# Shaping a minibinder against arsenate reductase

The starting design is a 90-residue minibinder that sits across loops and helices of arsenate reductase from Piscirickettsiaceae. All structures and binding changes here come from computation, not laboratory measurement.

Target: MTVRLYGLSNCDQVRKARKWLEAESIAFEFVDFRKPAFTPESVQNWLTQARRDQIVNPASKAWKHLSETEQSDLMASDDQTFGQTLHAQPTLIKRPVLETDHSLIFRFNAEAYTGAFAK

Starting design: SPEENLSPEELERLLEEAEDDDNYLPPEQMGEEYAGEGWEIDEIRPGVYRLTNPNKPHWGPVYRRFSPKESEEFLKAAKEARAKLAAAKQ

In silico complex, binder last:
Amino acid sequence: MTVRLYGLSNCDQVRKARKWLEAESIAFEFVDFRKPAFTPESVQNWLTQARRDQIVNPASKAWKHLSETEQSDLMASDDQTFGQTLHAQPTLIKRPVLETDHSLIFRFNAEAYTGAFAK
Amino acid sequence: SPEENLSPEELERLLEEAEDDDNYLPPEQMGEEYAGEGWEIDEIRPGVYRLTNPNKPHWGPVYRRFSPKESEEFLKAAKEARAKLAAAKQ
Repeated sequence: MTVRLYGLSNCDQVRKARKWLEAESIAFEFVDFRKPAFTPESVQNWLTQARRDQIVNPASKAWKHLSETEQSDLMASDDQTFGQTLHAQPTLIKRPVLETDHSLIFRFNAEAYTGAFAK
Repeated sequence: SPEENLSPEELERLLEEAEDDDNYLPPEQMGEEYAGEGWEIDEIRPGVYRLTNPNKPHWGPVYRRFSPKESEEFLKAAKEARAKLAAAKQ
């Protein structure tokens, strides 16, 4: 089973997720939002499984600095534009993102993580 | 290791990203969290801390910026947590 954890390395919730995965002996690839493995297409792939409001963090400064019109335009944008925007400003993304073959989870949640790896 | 030195721009971005996390730990909880065995706390500039664990190199350094009052809370909590761990191992 492929397991990817996306995030920013200096984030407390990313550390909690890594600690949880290691304690459960789950192998995973960490994908840093600021390294080349993270692309606008990564975000587009999430959109096959998640709504834009599940992905975007409304508490982030990047979101709050957008005008109401810019917020509306982002949420109504096509997948390519949405992916480009979040790739350019990854603090807009609820972090971390856990991606498995069958699950996509935004923010660390131990109960949700347990469910994603249930046999 | 050449990768441990950050440009001033990279450091500022990391500090801002940490401060913009909706689950950002307050200074007391940071001190408690990073008091465990192997963690090292370095004040690399006044009020700016680098937290590393040589036994967990794949986690990478953690960077935080605190006001003077927050620094006091952070360092006090770390010291108290380390004392509790030392007492528990007797």

The binder's first helix lies against target Asn10 and Arg34, and the following loop reaches target Asp12, Lys61 and Arg107. Its second helix meets target Arg15, a later loop meets target Glu22, and its third strand bonds to target Asn10 and Asp12.

Residues belong to the binder unless marked as the target's. Each variant is built on the reference, the best design so far, and only improvements are carried forward.

## 1. Leu25Tyr

Loop residue Leu25 rests against target Asp12 and hydrogen-bonds to it through the backbone. Carrying Leu25Tyr, the design is predicted to bind no differently from the reference. Tyrosine keeps both contacts, so its ring seems to add little.

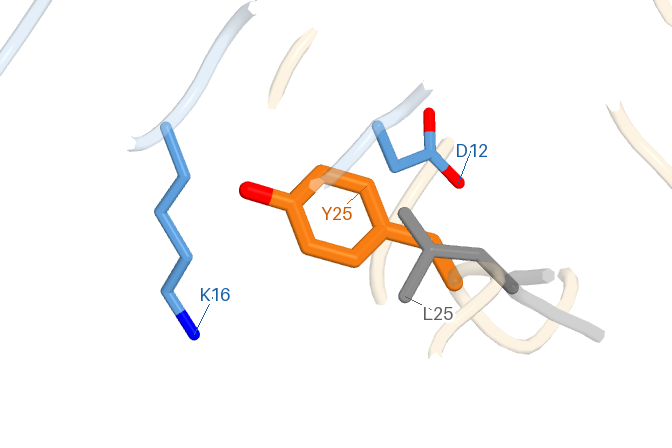
Leu25Tyr beside target Asp12 and Lys16, with the old side chain gray, the new one orange and target residues blue. Each close-up shows one of several predicted models, with close polar atoms joined by dashes; the text goes by what most predictions agree on, which may be fewer bonds.

## 2. Asp21Phe and His58Arg

Both sit in loops: Asp21 grazes the target, while His58 hydrogen-bonds to target Arg18 and Glu22. The predicted effect of these edits is weaker binding. Phenylalanine only brushes target Ala59, and arginine loses the bond to target Glu22. Either could be responsible.

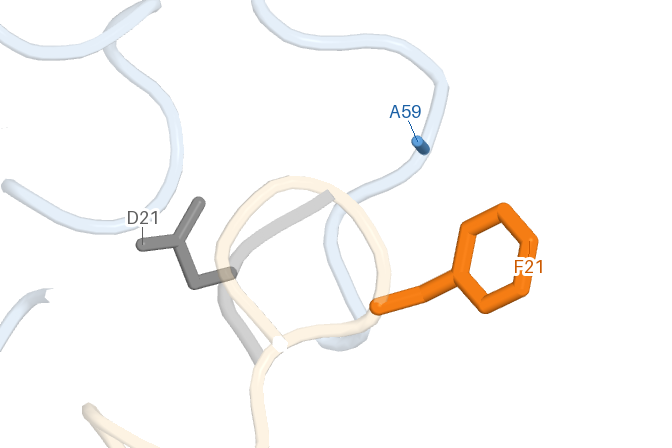
Asp21Phe near target Ala59, with the old binder laid onto the new pose.

## 3. Arg13Ile and Asp22His

Arg13, in the first helix, touches target Arg34 despite their like charges; loop residue Asp22 forms a salt bridge with target Arg107. It would seem that these edits leave modelled affinity lower. Isoleucine makes no lasting contact, and histidine touches target Ala59 and Arg107 without the bridge. Those losses may outweigh any relief from repulsion.

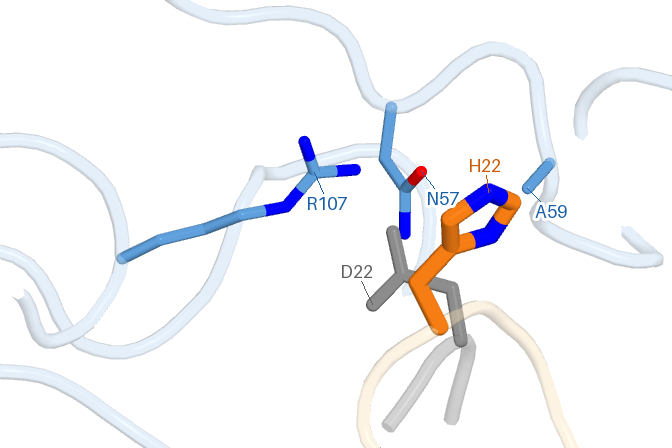
Asp22His among target Asn57, Ala59 and Arg107.

## 4. Tyr24Arg

Loop residue Tyr24 only skims target Asp12. Carrying Tyr24Arg, the design is expected to be a stronger binder, and it becomes the reference. Arginine is equally peripheral. Asn23 gains a backbone hydrogen bond to target Gln13 while Trp59 loses its bond to target Glu22, so the contacts offer no clear explanation.

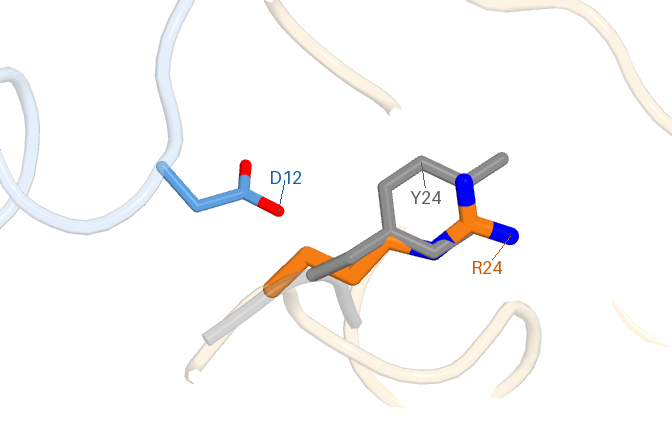
Tyr24Arg near target Asp12.

## 5. Tyr34Asn and Val62Gln

Tyr34, in the second helix, hydrogen-bonds to target Arg15, which Val62 touches from the third strand. The computed effect of the pair is stronger binding, and both edits are kept.

Asparagine preserves the hydrogen bond, and glutamine reaches the backbone of target Ser9. Trp39 now meets target Arg15, while Lys56 and Trp59 bond to target Glu22. The wider polar network may help, though neither edit can be credited alone.

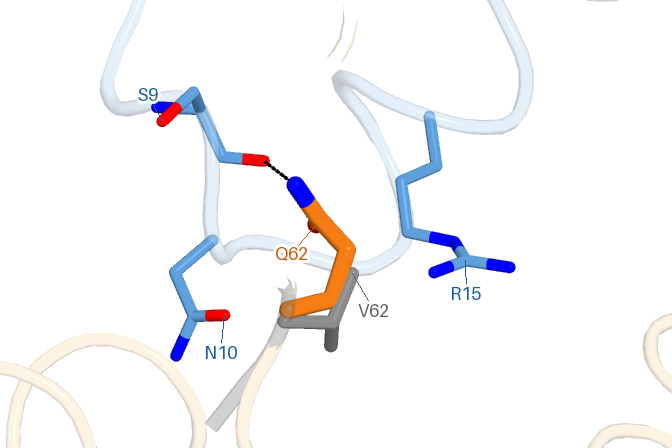
Val62Gln beside target Ser9, Asn10 and Arg15.

## 6. Asn34Tyr and Trp39Tyr

Asn34 hydrogen-bonds to target Arg15, and loop residue Trp39 leans against it. It would seem that tyrosine at both positions leaves predicted affinity higher, giving a new reference.

The restored Tyr34 touches and hydrogen-bonds to target Asp12 and Arg15, while Tyr39 keeps tryptophan's contact. Glu33 and Glu37 gain salt bridges to target Arg15, with Glu33 leaving target Lys19. Surrounding that arginine with rings and acids plausibly explains the joint gain.

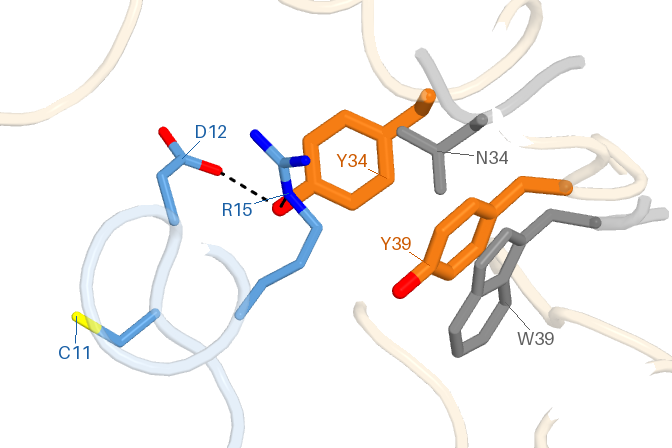
Asn34Tyr and Trp39Tyr with target Cys11, Asp12 and Arg15.

## 7. Leu14Phe and Glu17Pro

In the first helix, Leu14's backbone bonds to target Asn10; Glu17 contacts target Leu8 and Arg95 and pairs with target Arg34. Carrying these edits, the design is predicted to be a weaker binder. Backbone bonds survive, but proline cannot form the salt bridge. Glu16 takes that over, so proline's strain on the helix may also matter.

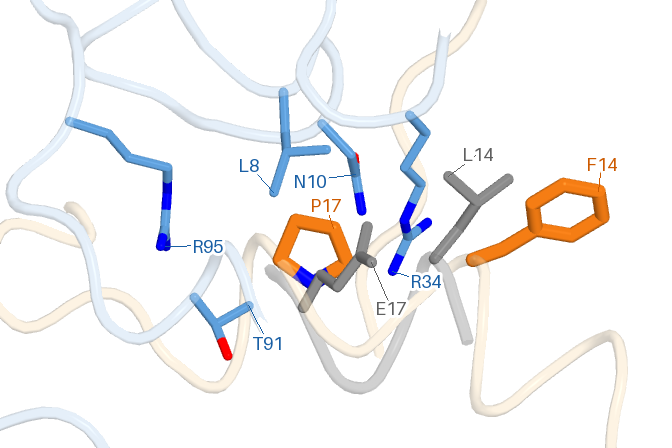
Glu17Pro and Leu14Phe with target Leu8, Asn10, Arg34, Thr91 and Arg95.

## 8. Arg13Gln and Ala18Thr

Arg13 lies against target Arg34, and Ala18, in the same helix, scarcely reaches target Asn10. The expected effect of these edits is that binding weakens. Threonine adds hydrogen bonds to target Asn10, but glutamine nearly loses contact, and Glu17 loses its backbone bond to target Arg95. As in variant 3, Arg13's packing may be worth its charge penalty.

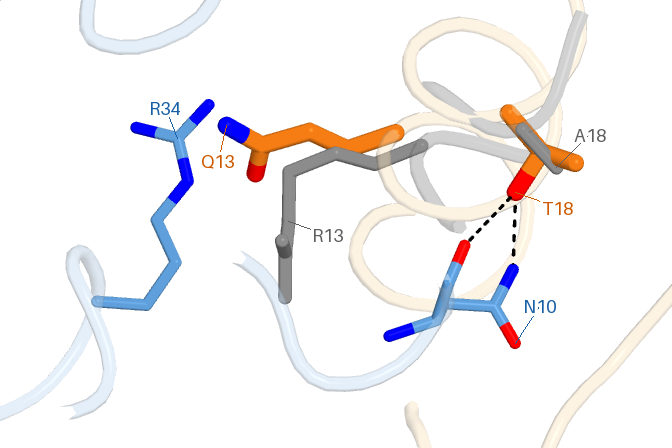
Ala18Thr and Arg13Gln beside target Asn10 and Arg34.

## 9. Glu37Asp

From the second helix, Glu37 forms salt bridges with target Arg15 and Lys19. It would seem that Glu37Asp leaves computed affinity where it was. The shorter acid keeps both bridges, suggesting that charge matters more than reach here.

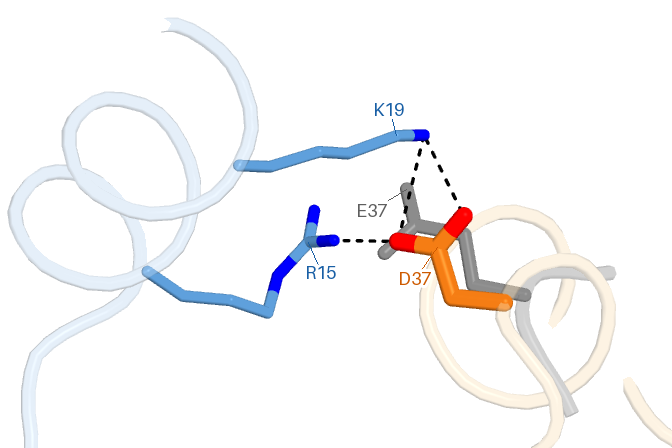
Glu37Asp with target Arg15 and Lys19.

## 10. Leu25Thr and Gln62Met

Leu25 contacts target Asp12, and Gln62 hydrogen-bonds to the backbone of target Ser9 and Cys11. Carrying these edits, the design is predicted to bind more weakly. Threonine trades leucine's packing and backbone bond for hydrogen bonds to target Asp12 and Lys16. Methionine touches target Asn10 and Arg15 but lacks glutamine's bonding amide. Either exchange could be costly.

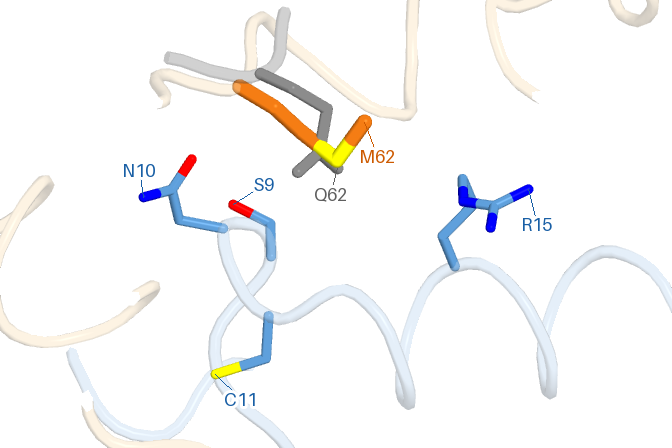
Gln62Met among target Ser9, Asn10, Cys11 and Arg15.

## 11. Glu17Met and Glu37Trp

Glu17 pairs with target Arg34, and Glu37 with target Arg15 and Lys19. The predicted effect of replacing both is far weaker binding. Methionine rests on target Leu8 and Thr91, and tryptophan on target Lys19, but the acids' salt bridges vanish. Hydrophobic contact appears a poor substitute on this positively charged surface.

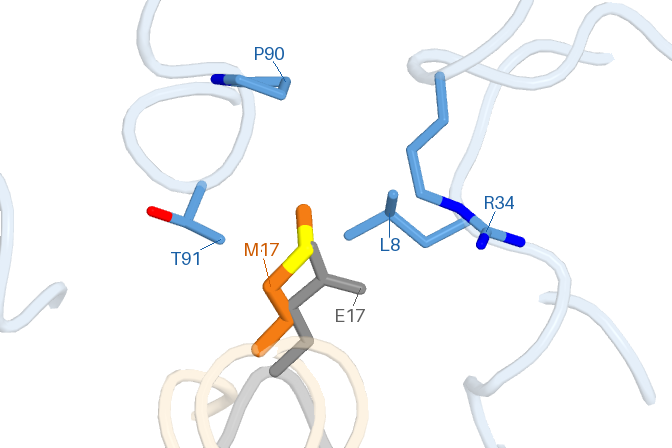
Glu17Met among target Leu8, Arg34, Pro90 and Thr91.

## 12. Asp20Leu and Arg64Glu

Loop residue Asp20 hydrogen-bonds to target Lys61 and Arg95. Arg64, on the third strand, bonds to target Asn10 and pairs with target Asp12. It would seem that these edits leave modelled affinity far lower.

Leucine merely touches target Lys61, and glutamate holds no stable contact, perhaps repelled by target Asp12. Backbone bonds from Glu17, Asn23 and Leu25 also disappear, suggesting a wider loosening.

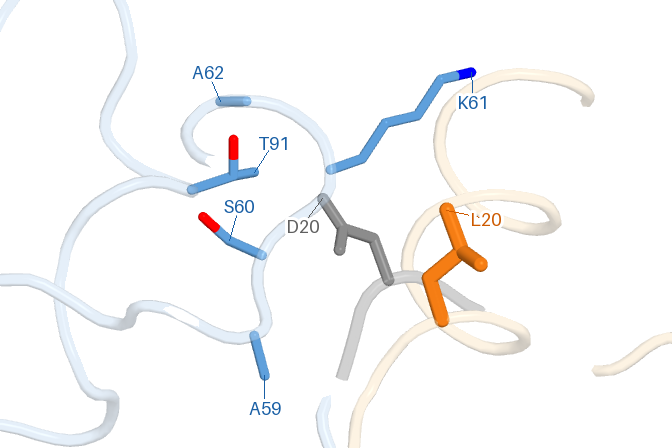
Asp20Leu near target Ala59, Ser60, Lys61, Ala62 and Thr91.

## 13. Glu33Val and Arg64Lys

Glu33, in the second helix, forms a salt bridge with target Arg15, as Arg64 does with target Asp12. Carrying these edits, the design is expected to be a weaker binder. Both bridges go, and lysine bonds only to the backbone of target Asn10. Arginine's forked tip may span partners that lysine cannot, although valine could share the blame.

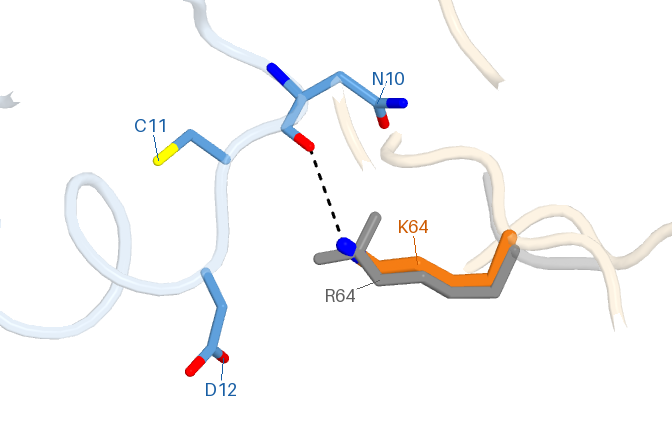
Arg64Lys beside target Asn10, Cys11 and Asp12.

## 14. Asn23Leu

Loop residue Asn23 touches target Gln13 and bonds to it through the backbone. The computed effect of Asn23Leu is that binding gets neither stronger nor weaker. Leucine loses the bond but adds contact with target Arg107, perhaps an even trade.

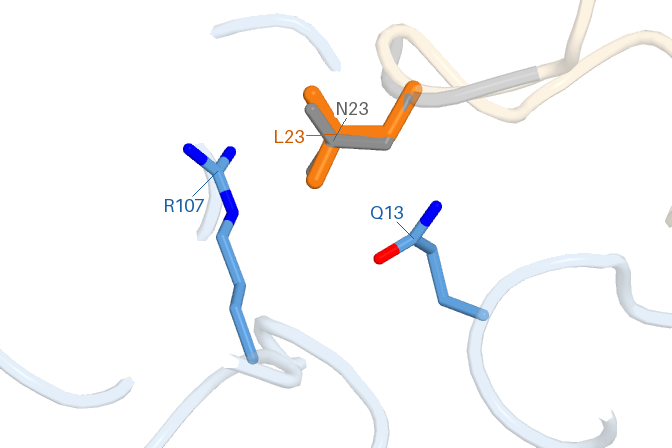
Asn23Leu with target Gln13 and Arg107.

## 15. Leu14Met and Gln62Asn

Leu14's backbone bonds to target Asn10, and Gln62 bonds to target Ser9 and Cys11. It would seem that these edits leave predicted affinity about unchanged. The shorter asparagine loses glutamine's bonds, while methionine adds packing against target Asn10. Either the changes offset each other or those bonds are dispensable.

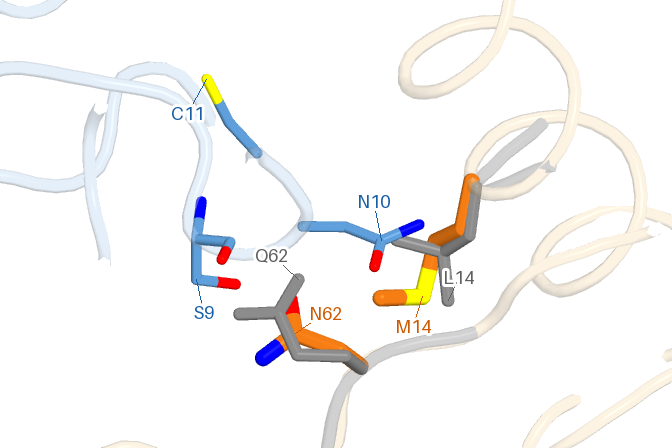
Gln62Asn and Leu14Met beside target Ser9, Asn10 and Cys11.

## 16. Asn23His

The reference still has Asn23 against target Gln13. Carrying Asn23His, the design is expected to bind about as well. Histidine exchanges the backbone bond for packing and a hydrogen bond with target Arg107, again suggesting a tolerant position.

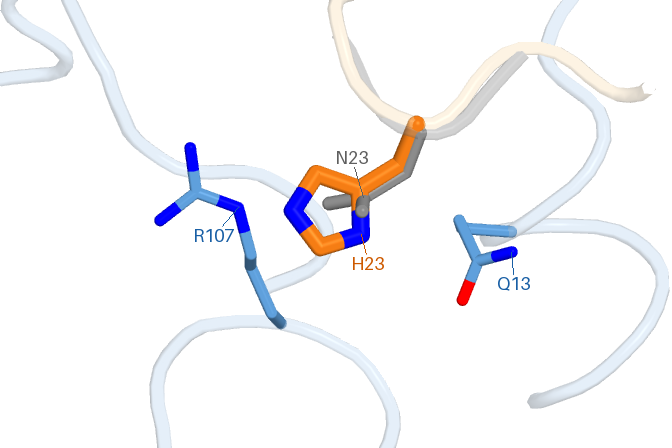
Asn23His with target Gln13 and Arg107.

## What this target wants

The best design is variant 6, predicted to bind far better than the start, with a confidently modelled interface. It carries Tyr24Arg, Trp39Tyr and Val62Gln, with position 34 back to tyrosine.

Final design: SPEENLSPEELERLLEEAEDDDNRLPPEQMGEEYAGEGYEIDEIRPGVYRLTNPNKPHWGPQYRRFSPKESEEFLKAAKEARAKLAAAKQ

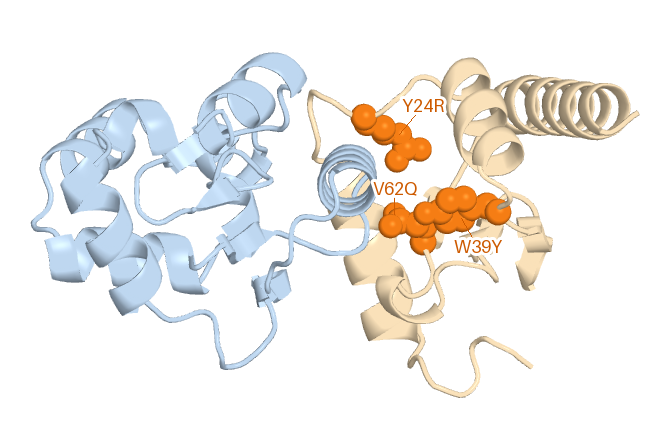
The final complex, with the target pale blue, the binder pale orange and side chains that differ from the start as orange spheres.

The predictions favor acids facing the target's basic residues: Glu17 for target Arg34, Asp22 for target Arg107, Glu33 for target Arg15, and either acid at 37 for target Arg15 and Lys19. Tyrosines at 34 and 39 flank target Arg15, and Asp20 bonds to the backbone of target Lys61. Arg64 suits target Asn10 and Asp12, supported by an amide at 62, while Lys56, His58 and Trp59 engage target Glu22.

Position 23 tolerates leucine or histidine, and 25 accepts tyrosine. The predictions discourage swapping interface acids for hydrophobic residues, putting proline in the first helix, and replacing Arg13 or Arg64, though each warning rests on paired edits.